Mutating a minibinder against a helix-turn-helix protein

The target is a helix-turn-helix protein from Alphaproteobacteria, or possibly one domain of it.

Target sequence: MTTPAQLRAARSLLGLSQPDVATAAGVSTMTVKRAEGSGKPAASAEAVTAIRAALEAAGVEFIPENGGGAGVRLKRSNSIPVSNVS

Starting binder: DGYVEIEIDLTKDIRANVAFTSKGIKLEIFHKTKDGFDIELNISAYRSKKAIELVKKILKKYAGKLKGAKVKIEASSKKDRKEGEKIAKELLN

Structure prediction before any mutation:
């Protein structure tokens, strides 16, 4: 489960703006704001999935809450193919 | 409705993010790890003088002294950026 705080943490880690994420995910900037908890109504599950996928493609791994706090980290860069980008 | 985001490196290990619109304010505290962030705190409130004072109190708890903290501001307009700069100054005072 991806939380609004994780989406914002991922974007902060990458140094991206909300418009950058919106473009990458194919959603509006307002949708990104809603997914990050800064607007209403809350973003749909489909929109959150698209935003997460864009952040993952940009190099973020989402760490689920499992006995510790939820978090994000950069993917390990070795052996990661780039040929899957469309 | 305007949007302002104030990103503050409170220490080398702790980054705060304050986001606000005319109606709401959101504070997140990220603890820096080797290659990422753990989310230590995440709160939201209706925007008010009381909410801003609470954010300031929390930031001081994590940093103690905020003078000289590195700040990055992102805003939806030049007007919103000026407001964000004002609030950032107030939060770090």
């Amino acid at each position: 489960m991806t939380t609004p705080a994780q989406l914002r943490a991922a974007r902060s880690l990458l140094g991206l703006s909300q418009p950058d994420v919106a473009t990458a995910a194919g959603v509006s900037t307002m949708t990104v704001k809603r997914a990050e908890g800064s607007g209403k109504p809350a973003a749909s599950a489909e929109a959150v999935t698209a935003i997460r996928a864009a952040l993952e493609a940009a190099g973020v791994e989402f760490i689920p809450e499992n006995g510790g706090g939820a978090g994000v980290r950069l993917k390990r860069s070795n052996s990661i193919p780039v040929s899957n980008v469309s | 409705d305007g949007y302002v985001e104030i990103e503050i490196d409170l220490t080398k290990d702790i980054r705060a993010n304050v986001a606000f619109t005319s109606k709401g304010i959101k504070l997140e505290i990220f603890h820096k790890t080797k290659d990422g962030f753990d989310i230590e705190l995440n709160i939201s409130a209706y925007r008010s003088k009381k909410a801003i004072e609470l954010v300031k109190k929390i930031l001081k708890k994590y940093a103690g002294k905020l003078k000289g903290a590195k700040v990055k501001i992102e805003a939806s307009s030049k007007k919103d950026r000026k407001e964000g700069e004002k609030i950032a100054k107030e939060l770090l005072n």

All structures and outcomes here are computed predictions, and none has been tested experimentally.

The first candidate makes the binder mutations E28D and R47D. Glu28 lies against target Arg8 and forms a salt bridge with it, while Arg47, in a loop, has no steady target contact. Predicted affinity falls sharply. The binder can no longer be placed with confidence, and this pair alone cannot show which mutation is responsible.

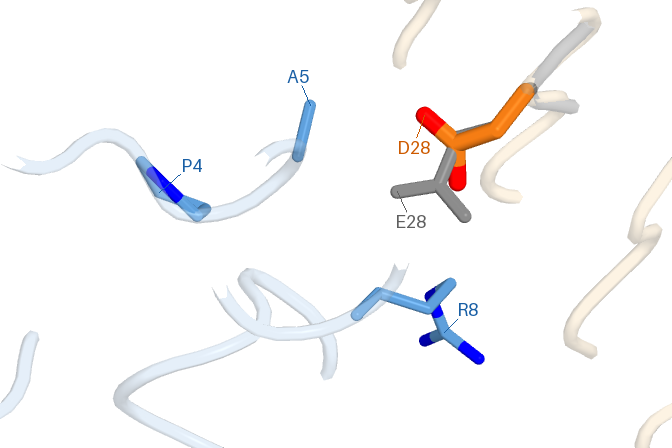
E28D, overlaid on the earlier pose near target Pro4, Ala5 and Arg8, with the old side chain gray, the new one orange and target residues blue. Here and below, any dashes link polar atoms that lie close in one sampled model; a bond that most other predictions lack is treated as absent in the text.

D35S changes a binder loop residue that rests on target Arg73 and shares a backbone hydrogen bond with target Leu74. The mutation is predicted to be very damaging. No reliable pose emerges; perhaps serine is too short to support the loop against the target.

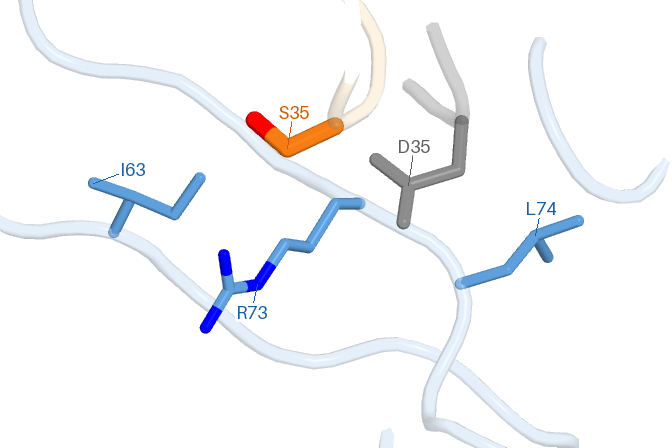
D35S, overlaid on the earlier pose near target Ile63, Arg73 and Leu74.

T21S and K72I alter the binder's Thr21, which grazes target Ser38, and Lys72, which grazes target Gly15. This candidate comes out behind in the prediction. Neither new residue keeps a steady contact and the binder shifts, so these light touches may help position it.

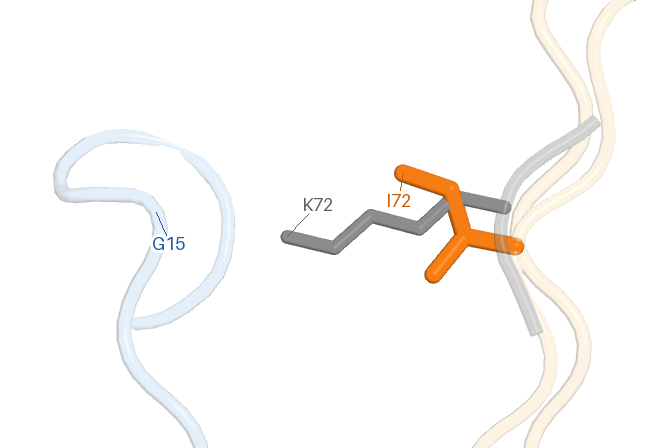
K72I beside target Gly15.

E28D now comes alone, shortening the binder side chain paired with target Arg8. Predicted affinity rises, making this the running best. Asp28 keeps the salt bridge, and binder Lys26 gains a hydrogen bond to the backbone of target Gly37, although binder Glu5 nears the like-charged target Glu36. The shorter acid may seat the strand better. The first candidate's loss now points to R47D, alone or in combination, for reasons the contacts do not reveal.

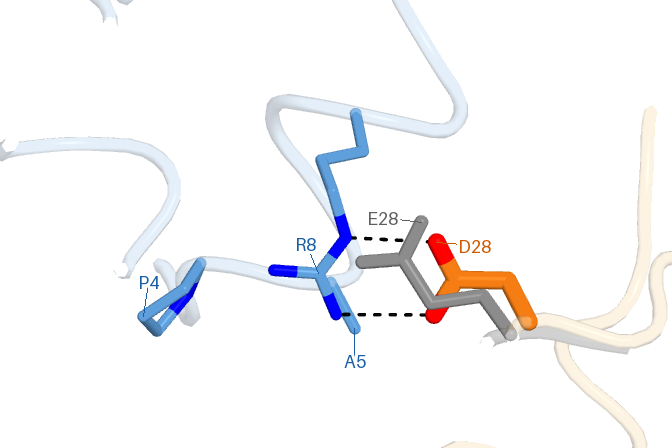
E28D with target Pro4, Ala5 and Arg8.

E7K and N42S replace the binder's Glu7, hydrogen-bonded to target Ser12, and Asn42, which leans on target Ala5. Together they are expected to hurt. Lys7 puts a positive charge near target Arg11, and Ser42 only skims target Ala5 and Arg8. Either repulsion or looser packing could be responsible.

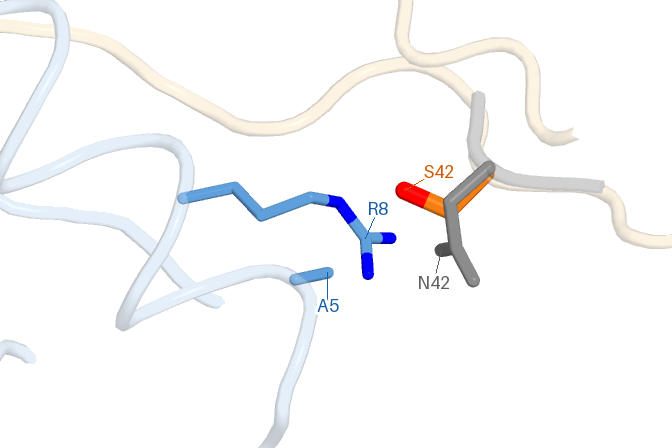
N42S with target Ala5 and Arg8.

The next candidate pairs E7S, at that same partner of target Ser12, with F37L. Binder Phe37 nestles among target Ala9, Ser12, Leu13 and Val72. Predicted affinity holds level, and the running best stands. Ser7 loses the hydrogen bond, while Leu37 still touches target Ser12 and Leu13 and keeps a backbone bond to target Val72. A smaller hydrophobic side chain apparently suffices.

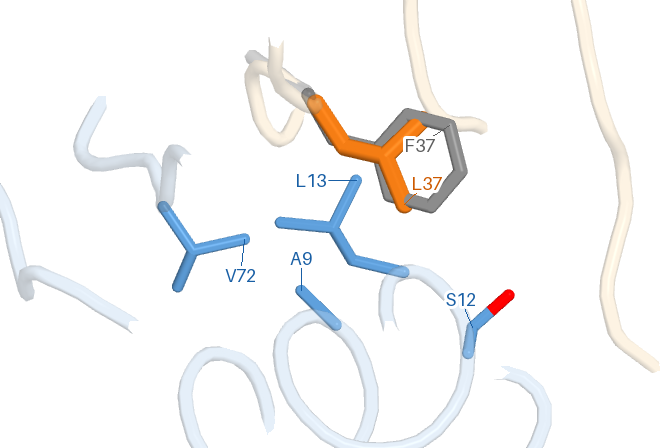
F37L among target Ala9, Ser12, Leu13 and Val72.

G36V adds a branched side chain where binder Gly36 brushes target Leu13, Val72 and Arg73. It comes out far behind in the prediction, with no dependable pose. Valine probably lacks room here, or cannot adopt the backbone shape that glycine allows.

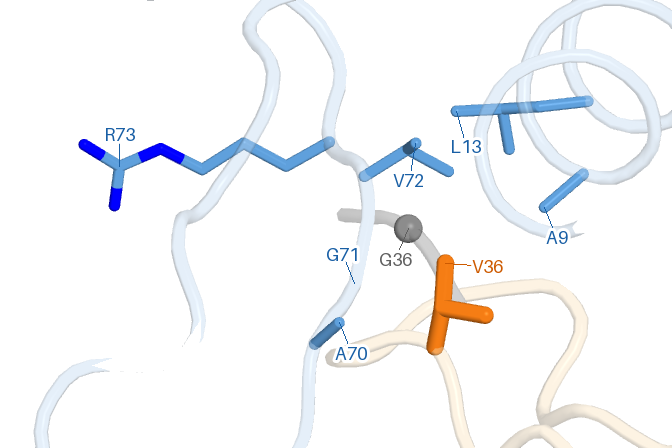
G36V, overlaid on the earlier pose near target Ala9, Leu13 and Ala70 through Arg73.

H31K and D38T change the binder's His31, which has no lasting target contact, and Asp38, which lightly touches target Ala70 and Gly71. The pair is predicted to be advantageous and joins E28D in the running best. Lys31 stays off the target, Thr38 adds a faint touch on target Gly69, and binder Lys26 no longer sits near the like charge of target Arg8. Threonine suits strands and may steady this one, but neither mutation can be credited alone.

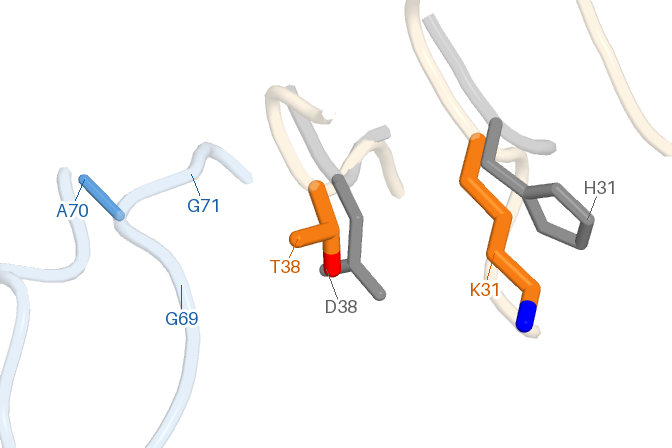
D38T and H31K with target Gly69, Ala70 and Gly71.

G36L puts leucine at the binder glycine beside target Leu13, Val72 and Arg73. Predicted affinity falls steeply, and the binder's placement becomes uncertain. Since leucine and valine branch differently and fare alike, the site probably needs glycine's small size or flexibility.

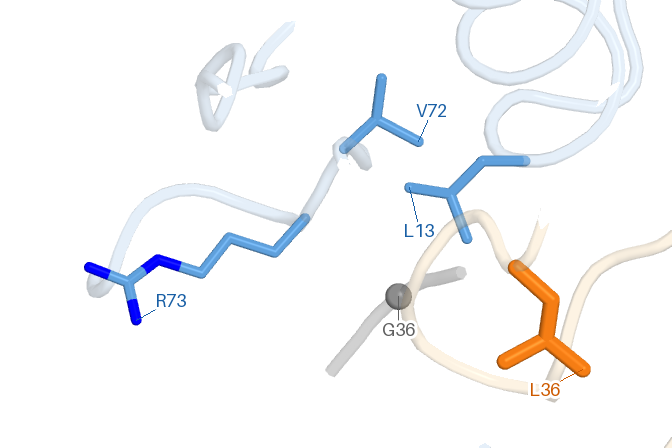
G36L, overlaid on the earlier pose near target Leu13, Val72 and Arg73.

I6L, at a binder position without steady target contact, accompanies F37L, which again replaces the ring beside target Ala9, Ser12, Leu13 and Val72. The pair is predicted to be tolerated, without gain, and is not kept. Leu37 gives up packing against target Val72 but retains the backbone bond and the helix contacts, which seem to be enough.

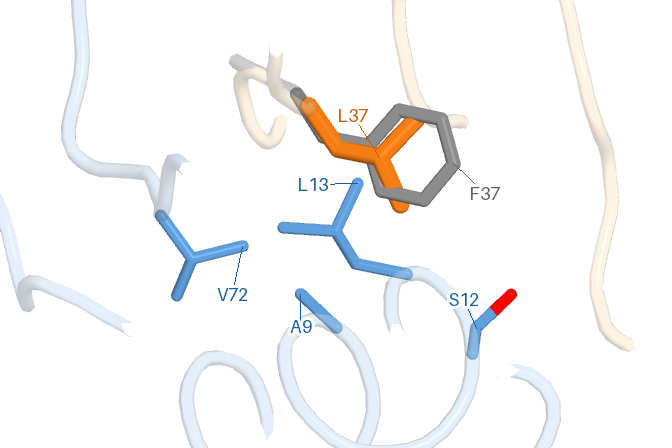
F37L beside target Ala9, Ser12, Leu13 and Val72.

E7K and D35K reverse the binder charges next to target Ser12 and Arg73, respectively. They are expected to hurt badly. There is no trustworthy pose to inspect, but both lysines could be repelled by nearby target arginines.

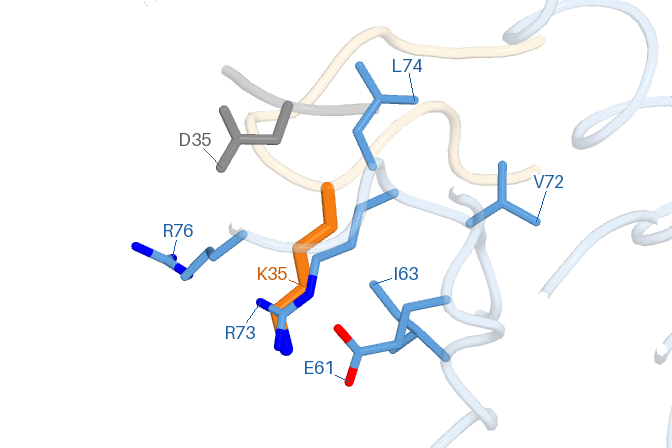
D35K, overlaid on the earlier pose near target Glu61, Arg73, Leu74 and Arg76.

E7S removes the acid bonded to target Ser12, while T38K replaces the threonine skimming target Gly69 through Gly71. The prediction is essentially unchanged, so neither is carried forward. Lys38 reaches target Gly68 and hydrogen-bonds to its backbone, but Ser7 loses contact and binder Lys26 again approaches target Arg8. These effects may be small or may cancel.

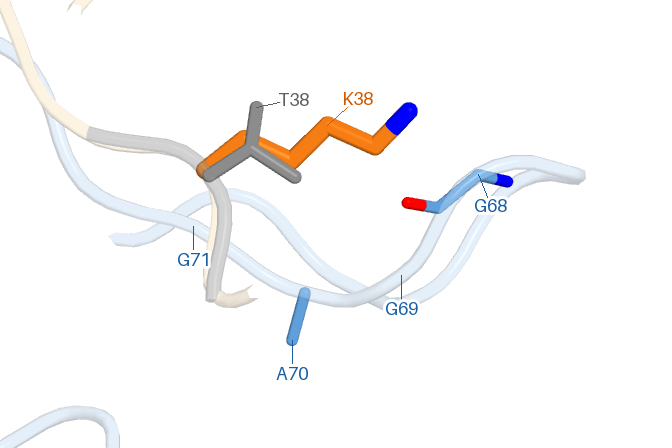
T38K with target Gly68, Gly69, Ala70 and Gly71.

D28S and D35N neutralize the binder acids that meet target Arg8 and Arg73. Predicted affinity falls. Ser28 offers target Arg8 a hydrogen bond in place of the salt bridge, while Asn35 leaves target Arg73 and adds a bond to the backbone of target Leu74. New contacts from binder Phe30 to target Ser12 and binder Asn42 to target Arg8 apparently do not compensate.

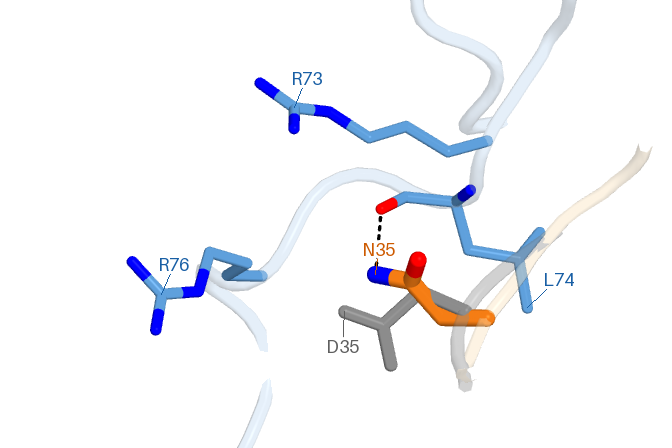
D35N with target Arg73, Leu74 and Arg76.

D35N by itself changes only the aspartate resting on target Arg73. It comes out level in the prediction and is not adopted. Asn35 makes the same trade as before, suggesting that shape and hydrogen bonding matter more here than charge. The previous loss therefore probably stems from D28S and its missing salt bridge.

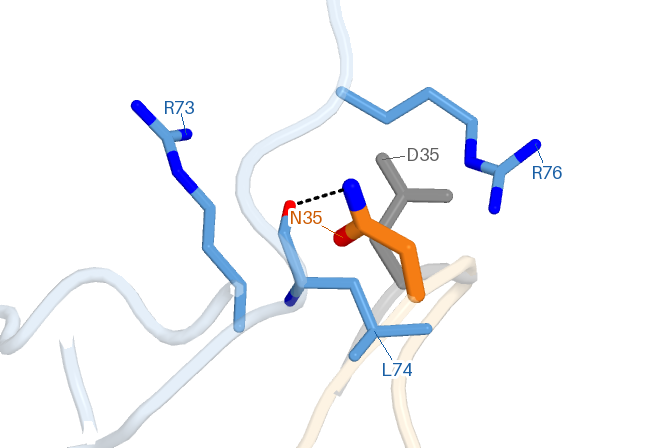
D35N beside target Arg73, Leu74 and Arg76.

A19V and K26I sit on neighboring binder strands. Ala19 has no steady target contact, while Lys26 lies against target Gly37 and Ser38 and bonds to that glycine's backbone. This candidate comes out ahead in the prediction and becomes the running best. Ile26 presses against target Arg8 and Ser38, Val19 grazes that serine, and binder Thr21 now settles against it too. Added packing and the removal of a positive charge near target Arg8 are plausible reasons, though the mutations' shares cannot be separated.

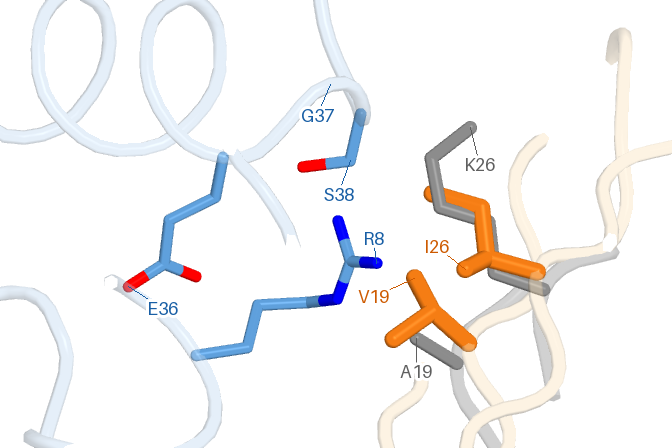
K26I and A19V with target Arg8, Glu36, Gly37 and Ser38.

A45L enlarges a binder strand residue with no steady target contact. Predicted affinity stays about the same, and the mutation is left out. Leu45 does not engage the target either. Binder Ile26 loses its packing against target Arg8, suggesting that this contact is dispensable.

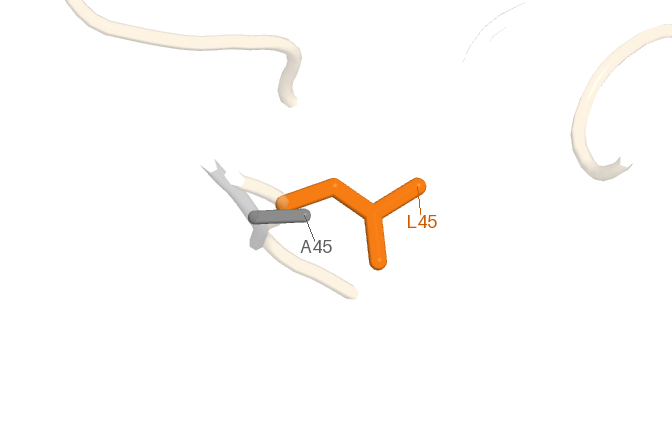
A45L, with no target residue close enough to draw.

The best design overall carries A19V, K26I, E28D, H31K and D38T. It comes out far ahead of the start in the prediction, with a confidently modelled interface.

Final binder: DGYVEIEIDLTKDIRANVVFTSKGIILDIFKKTKDGFTIELNISAYRSKKAIELVKKILKKYAGKLKGAKVKIEASSKKDRKEGEKIAKELLN

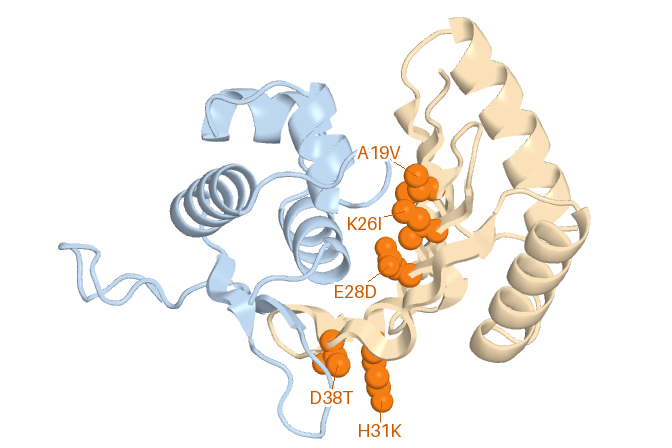
The final complex, with the target pale blue, the binder pale orange and side chains that differ from the start as orange spheres.

The predictions favor a binder whose positions 35, 37 and 39 make backbone hydrogen bonds to target Leu74, Val72 and Ala70. Along this stretch they favor aspartate or asparagine at 35, glycine at 36, and phenylalanine or leucine at 37. Binder Ile39 and Phe30 add hydrophobic packing around target Ala9, binder Glu5 and Glu74 pair with target Arg11, and binder Tyr3 bonds to target Gln18, although none of these is varied.

Near target Arg8 and Ser38, the predictions favor a short acid at binder position 28, with hydrophobic residues at 19 and 26 taken together. Position 38 accepts threonine or lysine, and the hydrogen bond from position 7 appears optional. The changes to avoid are bulk at 36, serine at 35 and, on the evidence of paired mutations, a neutral residue at 28, lysine at 7 or 35, and aspartate at 47.